The target here is a ferrous iron transporter FeoA-like domain-containing protein from an unclassified member of the Verrucomicrobiota, and the sequence below may be just one domain of it. FeoA proteins are small and are associated with iron uptake in bacteria.

Target sequence: MKRSNKETCCASAARRRLNELPSGSRGVVHHIETAETALHRLMAMGLCVGREIKVVRQGNPLILGLLGARIGVSSRLAHHVVVQPSCCGSTRDCQS

The binder is a nanobody, a single antibody domain that meets its target through three loops, CDR1 to CDR3. Residues in both chains are numbered sequentially along the sequences shown.

Starting nanobody: EVQLVESGGGLVQPGGSLRLSCAASGRTSSIQKMAWFRQAPGQEREFVAGIIVSDGETLYADSVRGRFTNSRDNSKNTLYLQMNSLRAEDTAVYYCAADEMFIVDEFERASGFDYWGQGTLVTVSS

Computed backbone of the complex, before any changes:
């Protein structure tokens, strides 16, 4: 993955489970803890290590922003997706 | 694990009515969408009706709109399909399906459901 030539403003942020991030948060998928069938379908839709995602609305369902689509996922499934939070929204250089 | 059990299928005359039930058990709090599909001999499963559990929003295939009503009793984790004005072309095995995720405004594809019942046969005799 390309890294911005600006200071990495979220590099030290603790990794969080997808269902623990507040609504409106963005993050990059770090890993997925289990190989359940439902998670494989999400991975086939583009939920993979290094993918930027958005928590459109936290809850059960959590509304996930992924590659321009909005996907409702159970909080249980979201728990297994570990993300690195982004401090500057969707831009990699923190300048949007 | 989620388990789905359909009931209510049978033989009915054209113009008649049937009510199908699908009882969900297991990890039912994780269910985010449920739907009915049907499959006639030699055909692919086709979407009939679906519901988003969190808000009750329903969607119907064009072929059944106005004749079938999809509803869910959240306290019993049971999905119902009221089928009125039945036609010979409604003859099929009806399957209940459920999933822990949905694409906003798109839940018609069979490949988008992880949990399936065994099916219940509906026969509309001409």
């Amino acid at each position: 993955m390309k890294r911005s030539n600006k200071e990495t403003c979220c590099a030290s942020a603790a990794r969080r489970r997808l269902n623990e991030l507040p609504s409106g948060s963005r993050g990059v998928v770090h890993h997925i803890e289990t190989a359940e069938t439902a998670l494989h379908r999400l991975m086939a839709m583009g939920l993979c290590v290094g993918r930027e995602i958005k928590v459109v609305r936290q809850g059960n369902p959590l509304i996930l922003g992924l590659l321009g689509a909005r996907i409702g996922v159970s909080s249980r499934l979201a728990h297994h997706v570990v993300v690195q939070p982004s401090c500057c929204g969707s831009t990699r250089d923190c300048q949007s | 694990e989620v388990q789905l059990v359909e009931s209510g299928g049978g033989l009915v005359q054209p113009g008649g009515s049937l009510r199908l039930s699908c009882a969900a058990s297991g990890r039912t709090s994780s269910i985010q969408k449920m739907a009915w599909f049907r499959q006639a001999p030699g055909q692919e499963r086709e979407f009939v009706a679906g519901i988003i559990v969190s808000d009750g929003e329903t969607l119907y295939a064009d072929s059944v709109r106005g004749r079938f009503t999809n509803s869910r009793d959240n306290s019993k984790n049971t999905l119902y399909l009221q089928m009125n004005s039945l036609r010979a072309e409604d003859t099929a095995v009806y399957y209940c399906a459920a999933d822990e995720m949905f694409i906003v405004d798109e839940f018609e594809r069979a490949s988008g459901f992880d949990y399936w019942g065994q099916g219940t046969l509906v026969t509309v005799s001409s």

In the starting model, CDR3 does most of the work. Its E100 and D114 form salt bridges with the target's R76 and R41, and D99 also pairs with R41. Between them, M101, F102 and I103 lie against less polar parts of the surface, including the target's L42, M45 and G72. CDR1 adds R27, S29 and Q32 near the target's R76, N60 and P61, while S54 in CDR2 touches P61. The target site is therefore a mix: three arginines, some greasy side chains, and strand and loop backbone open to hydrogen bonding.

All of this is computed: the structures are predictions, and each swap's effect comes from comparing a prediction model's interface scores, not from a measurement. Each variant is compared with the reference, the best design so far, and replaces it only if it ranks better.

The first variant is F102W. In the reference, F102 sits in CDR3 against the target's P61 and G72, and its backbone shares a hydrogen-bonding partnership with the backbone of G72. The swap keeps an aromatic ring but makes it larger. It ranks far worse, and the reference stays. The model no longer settles on a reliable placement for W102, perhaps because the bigger ring does not fit this version of the loop.

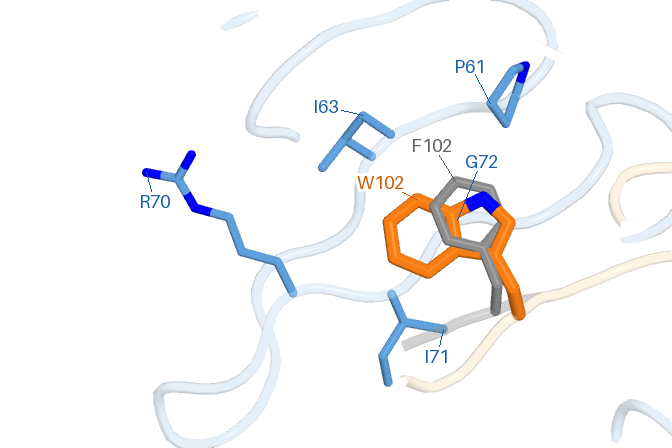
F102W, with the old side chain in gray, the new one in orange, and the target's P61, I63, R70, I71 and G72 in blue. In every panel, a dashed line is a polar contact in that particular model; only those that persist from model to model count as bonds in the text.

Next comes E108R, further along CDR3. E108 has no steady contact with the target, and the swap turns a negative side chain into a positive one. Predicted affinity is much lower, so the reference is unchanged. The pose itself becomes unreliable. The contacts cannot say why, though an added positive charge may sit poorly in a loop that faces several target arginines.

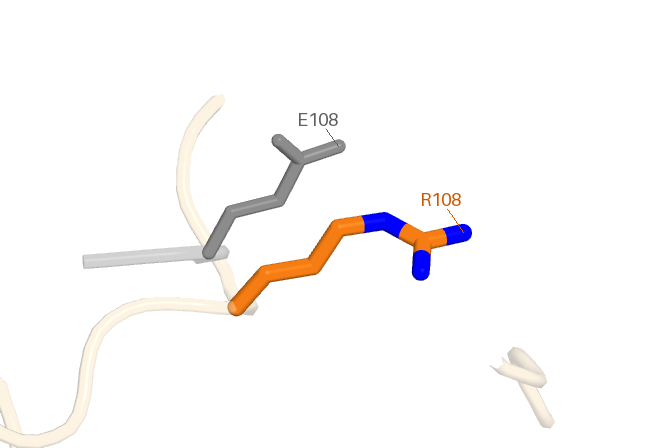
E108R, with no target residue close enough to be drawn.

E100V moves to one of the busiest positions. E100 makes a salt bridge with the target's R76, hydrogen bonds with S74 and contact with L77, though it also lies near the like-charged E36. Valine is smaller, greasy and uncharged. The modelled interaction gets weaker, and the reference holds. V100 has only slight contact with the target's A38, S74 and L77, and R27, S29 and S54 lose contacts too, despite small gains by Q32 and V104. Losing the charge that answered R76 is a likely contributor.

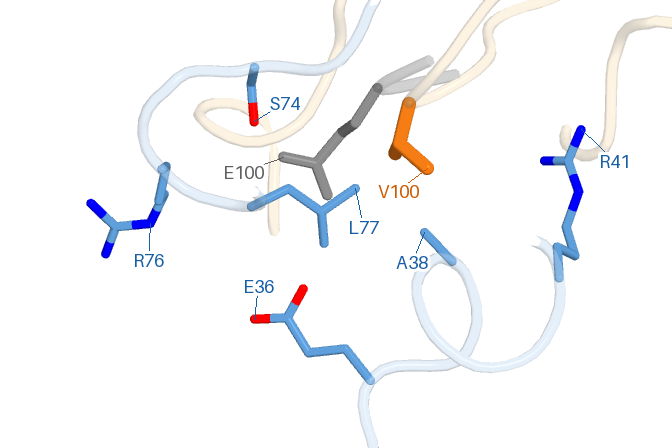
E100V beside the target's E36, A38, R41, S74, R76 and L77.

In I103D, a greasy CDR3 side chain that rests on the target's M45 gives way to a short, charged one. This variant ranks worse and is not carried forward. D103 now lies against the target's I71 instead, while E100 and D114 each lose a contact. An acid gains little from a greasy neighbour, which probably explains part of the drop.

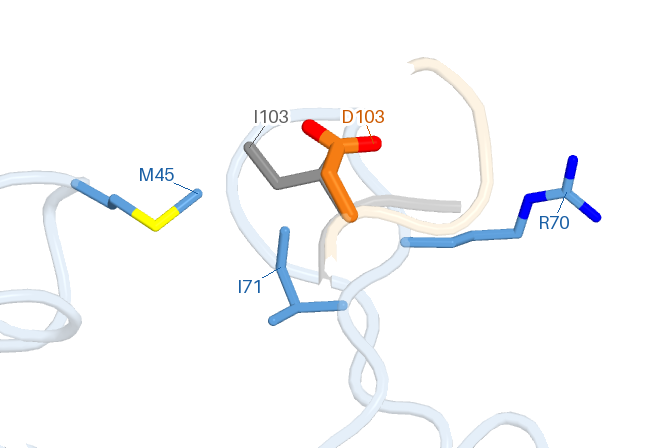
I103D near the target's M45, R70 and I71.

E100Y returns to the residue that pairs with R76 and hydrogen-bonds to S74. Tyrosine is large and aromatic, and can still form hydrogen bonds, but has no negative charge. Against the reference, it ranks far lower and is dropped. The model finds no dependable position for Y100. As with valine, the missing charge is a plausible cause, and here the added bulk may hurt as well.

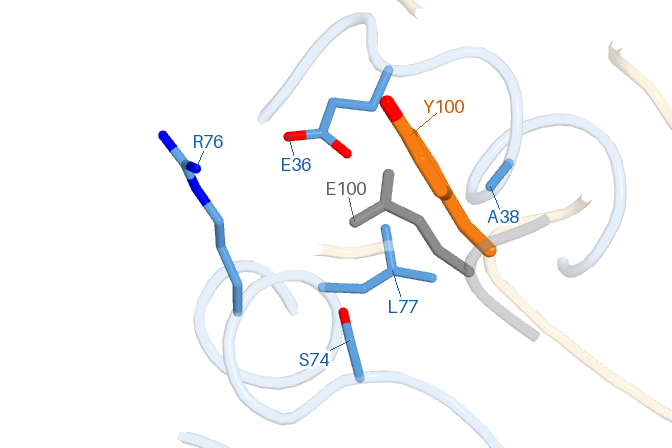
E100Y beside the target's E36, A38, S74, R76 and L77.

G112D places an acid late in CDR3, where G112 only just reaches the target's R41. On paper, this offers the arginine another partner. The variant ranks about level with the reference, which therefore stays. D112 does form a salt bridge with R41, and its backbone hydrogen-bonds to the same residue, but M101 loses its contact there. Since D99 and D114 already pair with R41, a further acid may simply add little.

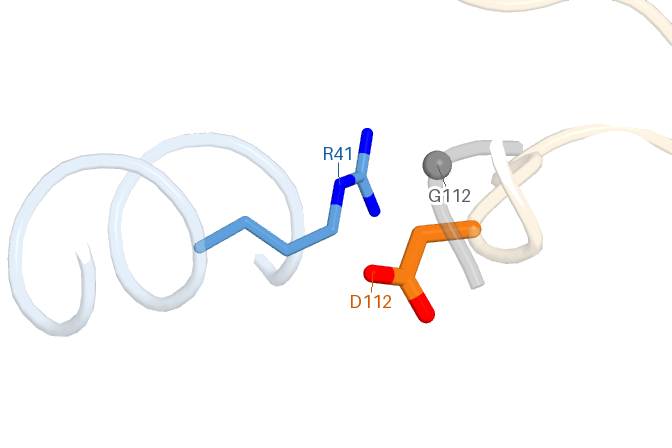
G112D next to the target's R41.

D105N is a subtle swap: nearly the same size and still polar, but without the negative charge. D105, in the middle of CDR3, has no steady contact with the target. This variant ranks better than the reference and replaces it, so N105 is carried forward. N105 has no steady contact either, so the interface does not explain the gain. An effect on the loop itself is possible, but the contacts do not show one.

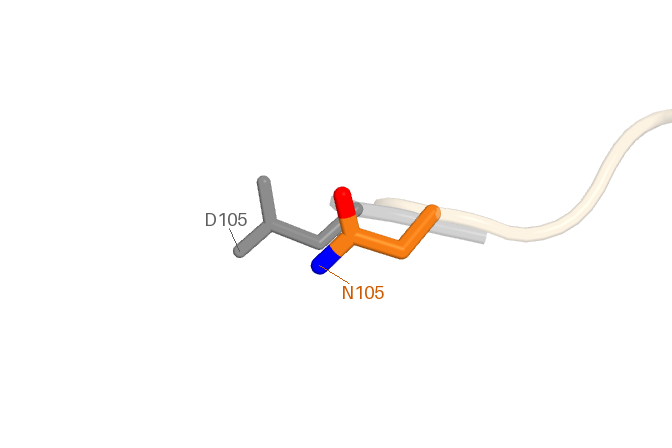
D105N, with no target residue close enough to be drawn.

With N105 in place, F102W is tried again. F102 still touches the target's P61 and G72 and keeps its backbone pairing with G72. The tryptophan variant has a weaker modelled interaction than the new reference, so F102 remains. This time W102 does find a place, against the target's I63, I71 and G72, with the backbone pairing intact, and I103 also reaches I71. These contacts look favourable, so they do not account for the lower rank.

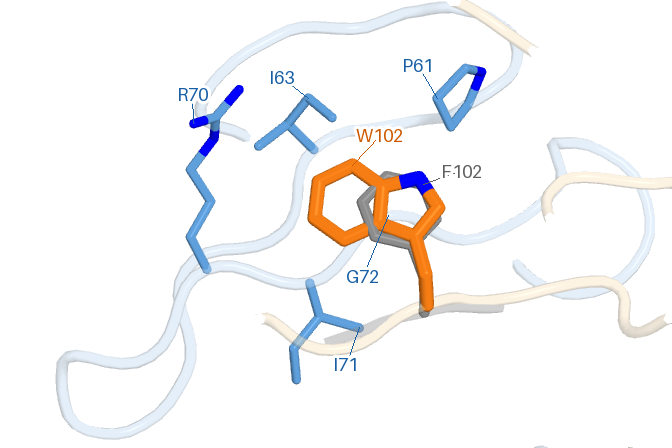
F102W on the N105 background, with the target's P61, I63, R70, I71 and G72.

K33A trims a long, positive CDR1 side chain down to a methyl group. K33 has no steady contact with the target. Predicted affinity is lower, and the reference keeps its lysine. A33 makes no steady contact either, so the cause is not visible at the interface; K33 may matter to the nanobody itself.

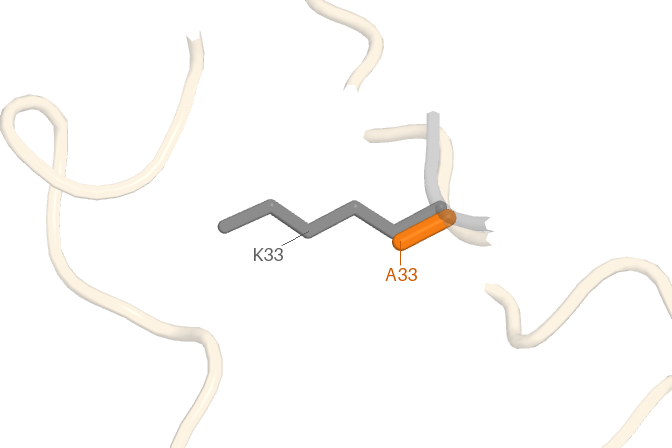
K33A, with no target residue close enough to be drawn.

D114Y changes an acid near the end of CDR3. D114 forms a salt bridge with the target's R41 and rests against T37; tyrosine offers a broad ring instead of a charge. The result is a steep fall in rank, and D114 stays. Y114 still touches T37, and Q32 gains contact with V73, but the salt bridge is gone. Its loss is the most direct explanation.

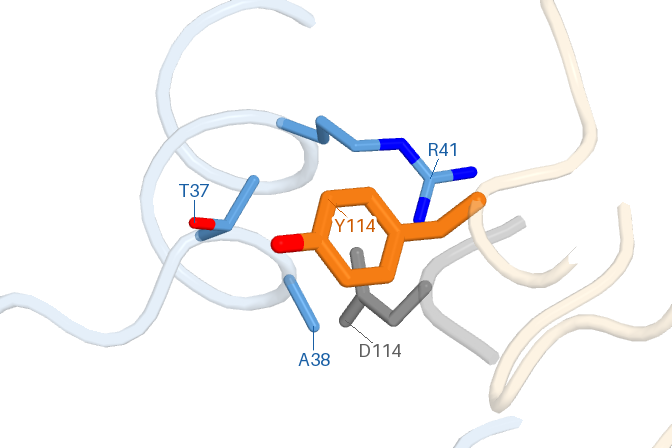
D114Y near the target's T37, A38 and R41.

V104E swaps a greasy CDR3 residue for a longer, negative one. V104 lies against the target's R70 and pairs with it backbone to backbone. The glutamate variant ranks higher, so E104 joins N105 in the reference. E104 keeps both the backbone pairing and the contact with R70. No new salt bridge appears, but a negative side chain is a more natural neighbour for an arginine than valine is, which may be the reason.

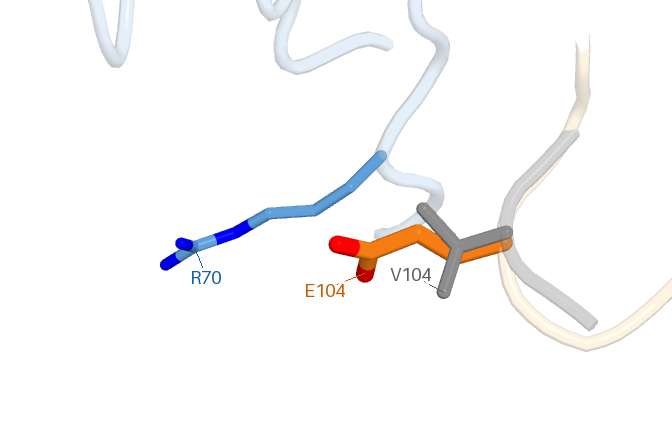
V104E beside the target's R70.

Now F102W is tested with both N105 and E104 present. F102 has its familiar role, touching the target's P61 and G72 and sharing the backbone pairing with G72. Here the tryptophan strengthens the modelled interaction, and W102 enters the reference. It touches the target's I63, I71 and G72 and keeps the pairing. A larger aromatic surface suits two isoleucines, but W102 made the same contacts before E104 was present and ranked worse. The benefit therefore seems to depend on E104, in a way the contacts do not reveal.

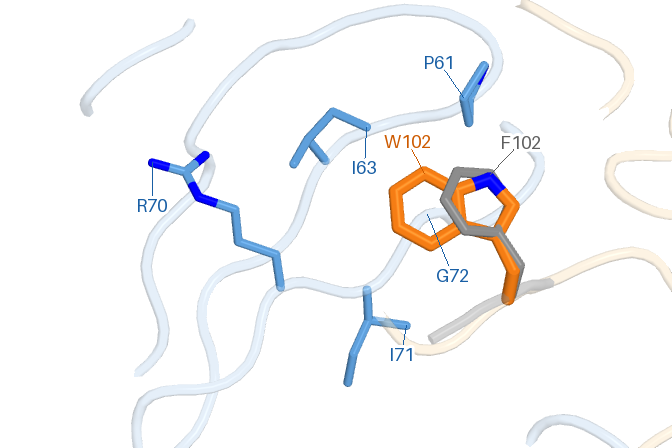
F102W on the N105 and E104 background, with the target's P61, I63, R70, I71 and G72.

E100G removes the side chain at position 100 altogether. In the current reference, E100 has its salt bridge with the target's R76, its contact with L77 and a backbone pairing with S74. The variant ranks far below the reference, so E100 stays. G100 keeps only the pairing with S74, while Q32 gains contact with V73. Preserving the backbone link is evidently not enough in the model, which fits a need for the acid opposite R76.

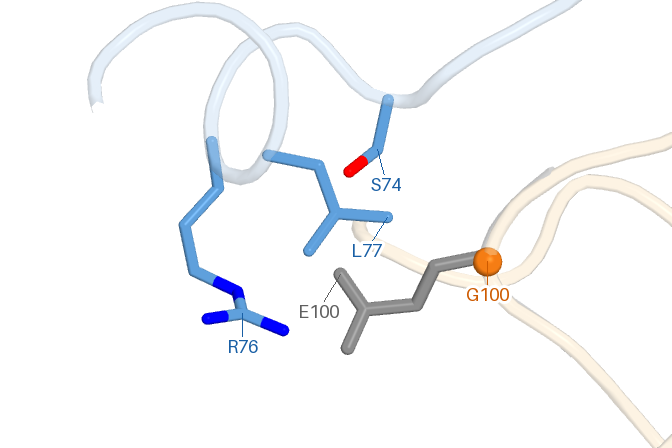
E100G beside the target's S74, R76 and L77.

Q32L turns to CDR1, where Q32 hydrogen-bonds to the target's N60 and touches P61 and S74. Leucine is similar in size but cannot form that hydrogen bond. It ranks worse, and the glutamine is retained. L32 actually touches more of the target, adding G72 and V73 to P61 and S74. The lost hydrogen bond may outweigh that extra greasy contact.

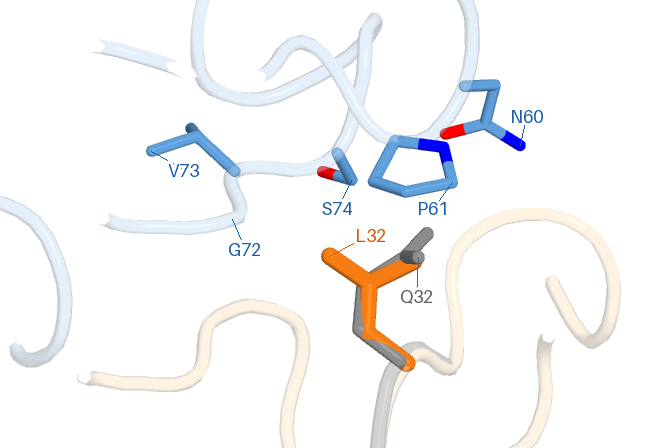
Q32L near the target's N60, P61, G72, V73 and S74.

D99S replaces the other acid that forms a salt bridge with the target's R41. Serine is smaller and uncharged, but still polar. Predicted affinity is essentially unchanged, so the reference stays as it is. S99 hydrogen-bonds to R41, although D114 loses its contacts with T37 and A38. The surviving polar link may be enough to offset the missing charge.

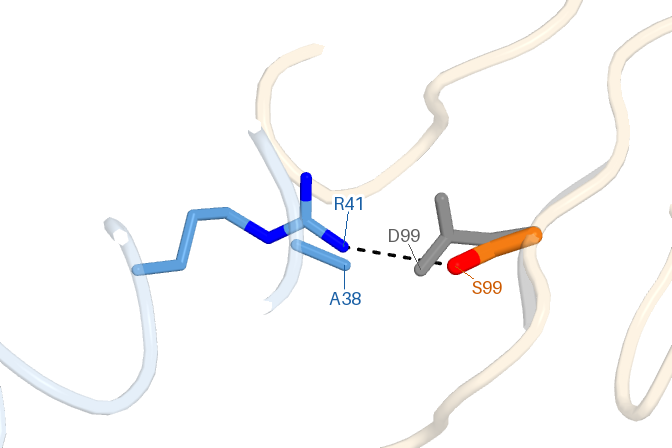
D99S with the target's A38 and R41.

G112L puts a greasy side chain where the glycine's backbone hydrogen-bonds to the target's R41. The variant and the reference rank about equally, so nothing is carried forward. L112 only grazes R41, and the hydrogen bond is lost. That bond seems to matter little in the model, perhaps because R41 has other partners.

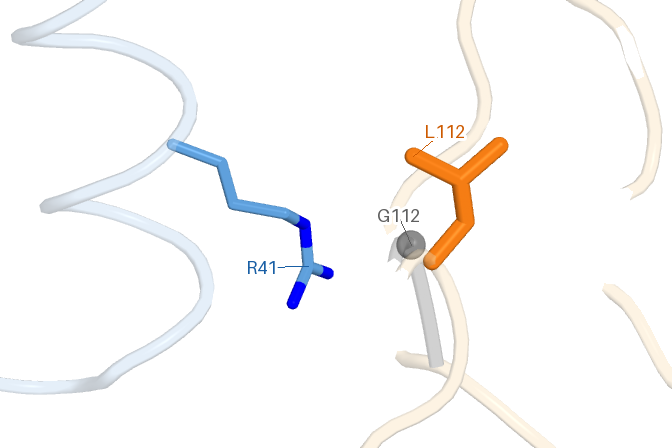
G112L next to the target's R41.

E106Q removes a negative charge from CDR3 while keeping the side chain's size and polarity. E106 has no steady contact with the target. The swap makes no clear difference to rank, and the reference is kept. Q106 makes no steady contact either, which fits the flat result.

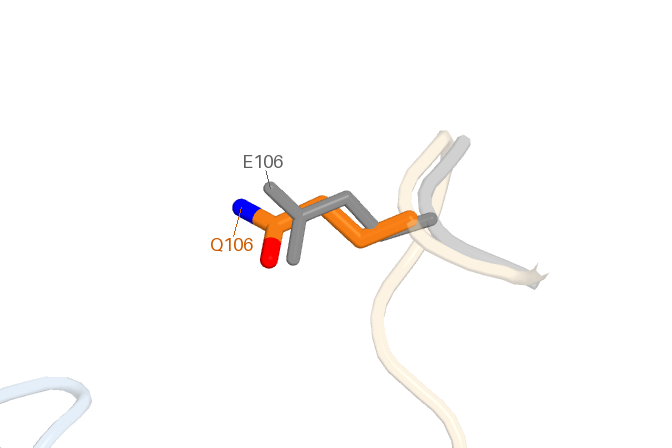
E106Q, with no target residue close enough to be drawn.

D55G strips a charged side chain from CDR2, at another position without steady target contact. It ranks on a par with the reference, which stands. G55 also stays clear of the target, so there is little at the interface to shift the prediction.

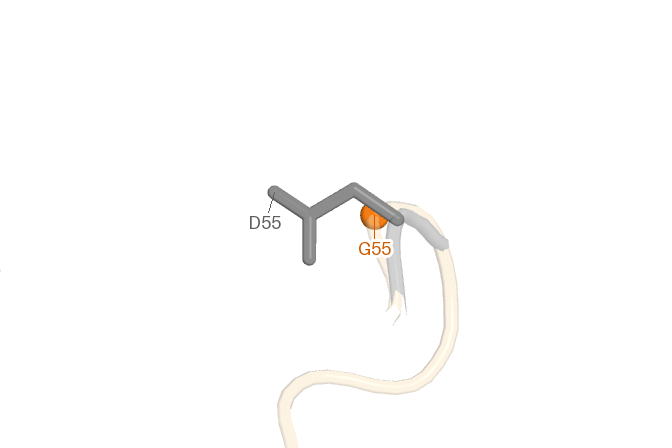
D55G, with no target residue close enough to be drawn.

The best design overall carries F102W, V104E and D105N, and it ranks far better than the starting nanobody, with a confidently predicted interface.

Final nanobody: EVQLVESGGGLVQPGGSLRLSCAASGRTSSIQKMAWFRQAPGQEREFVAGIIVSDGETLYADSVRGRFTNSRDNSKNTLYLQMNSLRAEDTAVYYCAADEMWIENEFERASGFDYWGQGTLVTVSS

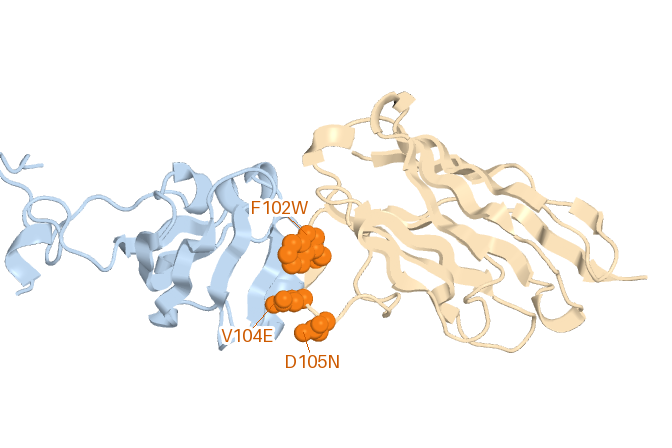
The whole final complex, with the target in pale blue, the nanobody in pale orange, and W102, E104 and N105 as orange spheres.

What does this target want from a binder? Above all, the predictions favor acids placed opposite its arginines. Position 100 needs its glutamate near the target's R76: valine, tyrosine and glycine all rank lower. D114 suits R41, and tyrosine is a poor substitute. Around that same arginine, however, position 99 tolerates serine, and position 112 accepts glycine, aspartate or leucine with little change, so piling on more acids there is not expected to help. At position 104, glutamate is favored over valine beside R70.

Between these charges, the surface favors greasy or aromatic side chains. Position 103 should stay hydrophobic near M45 and I71, since aspartate ranks worse. Position 102 wants an aromatic residue, but the choice depends on its neighbours: tryptophan is favored over phenylalanine only once E104 and N105 are both present. It was never tried with E104 alone, so N105's part in that is unknown. In CDR1, position 32 favors a polar side chain that can reach N60, even though leucine touches more of the surface.

Residues away from the interface still deserve care. The predictions favor asparagine at 105, lysine at 33 and no charge reversal at 108, for reasons the contacts do not show, while 106 and 55 tolerate the swaps tried. A swap that fails in one background may also be worth retesting after its neighbours change.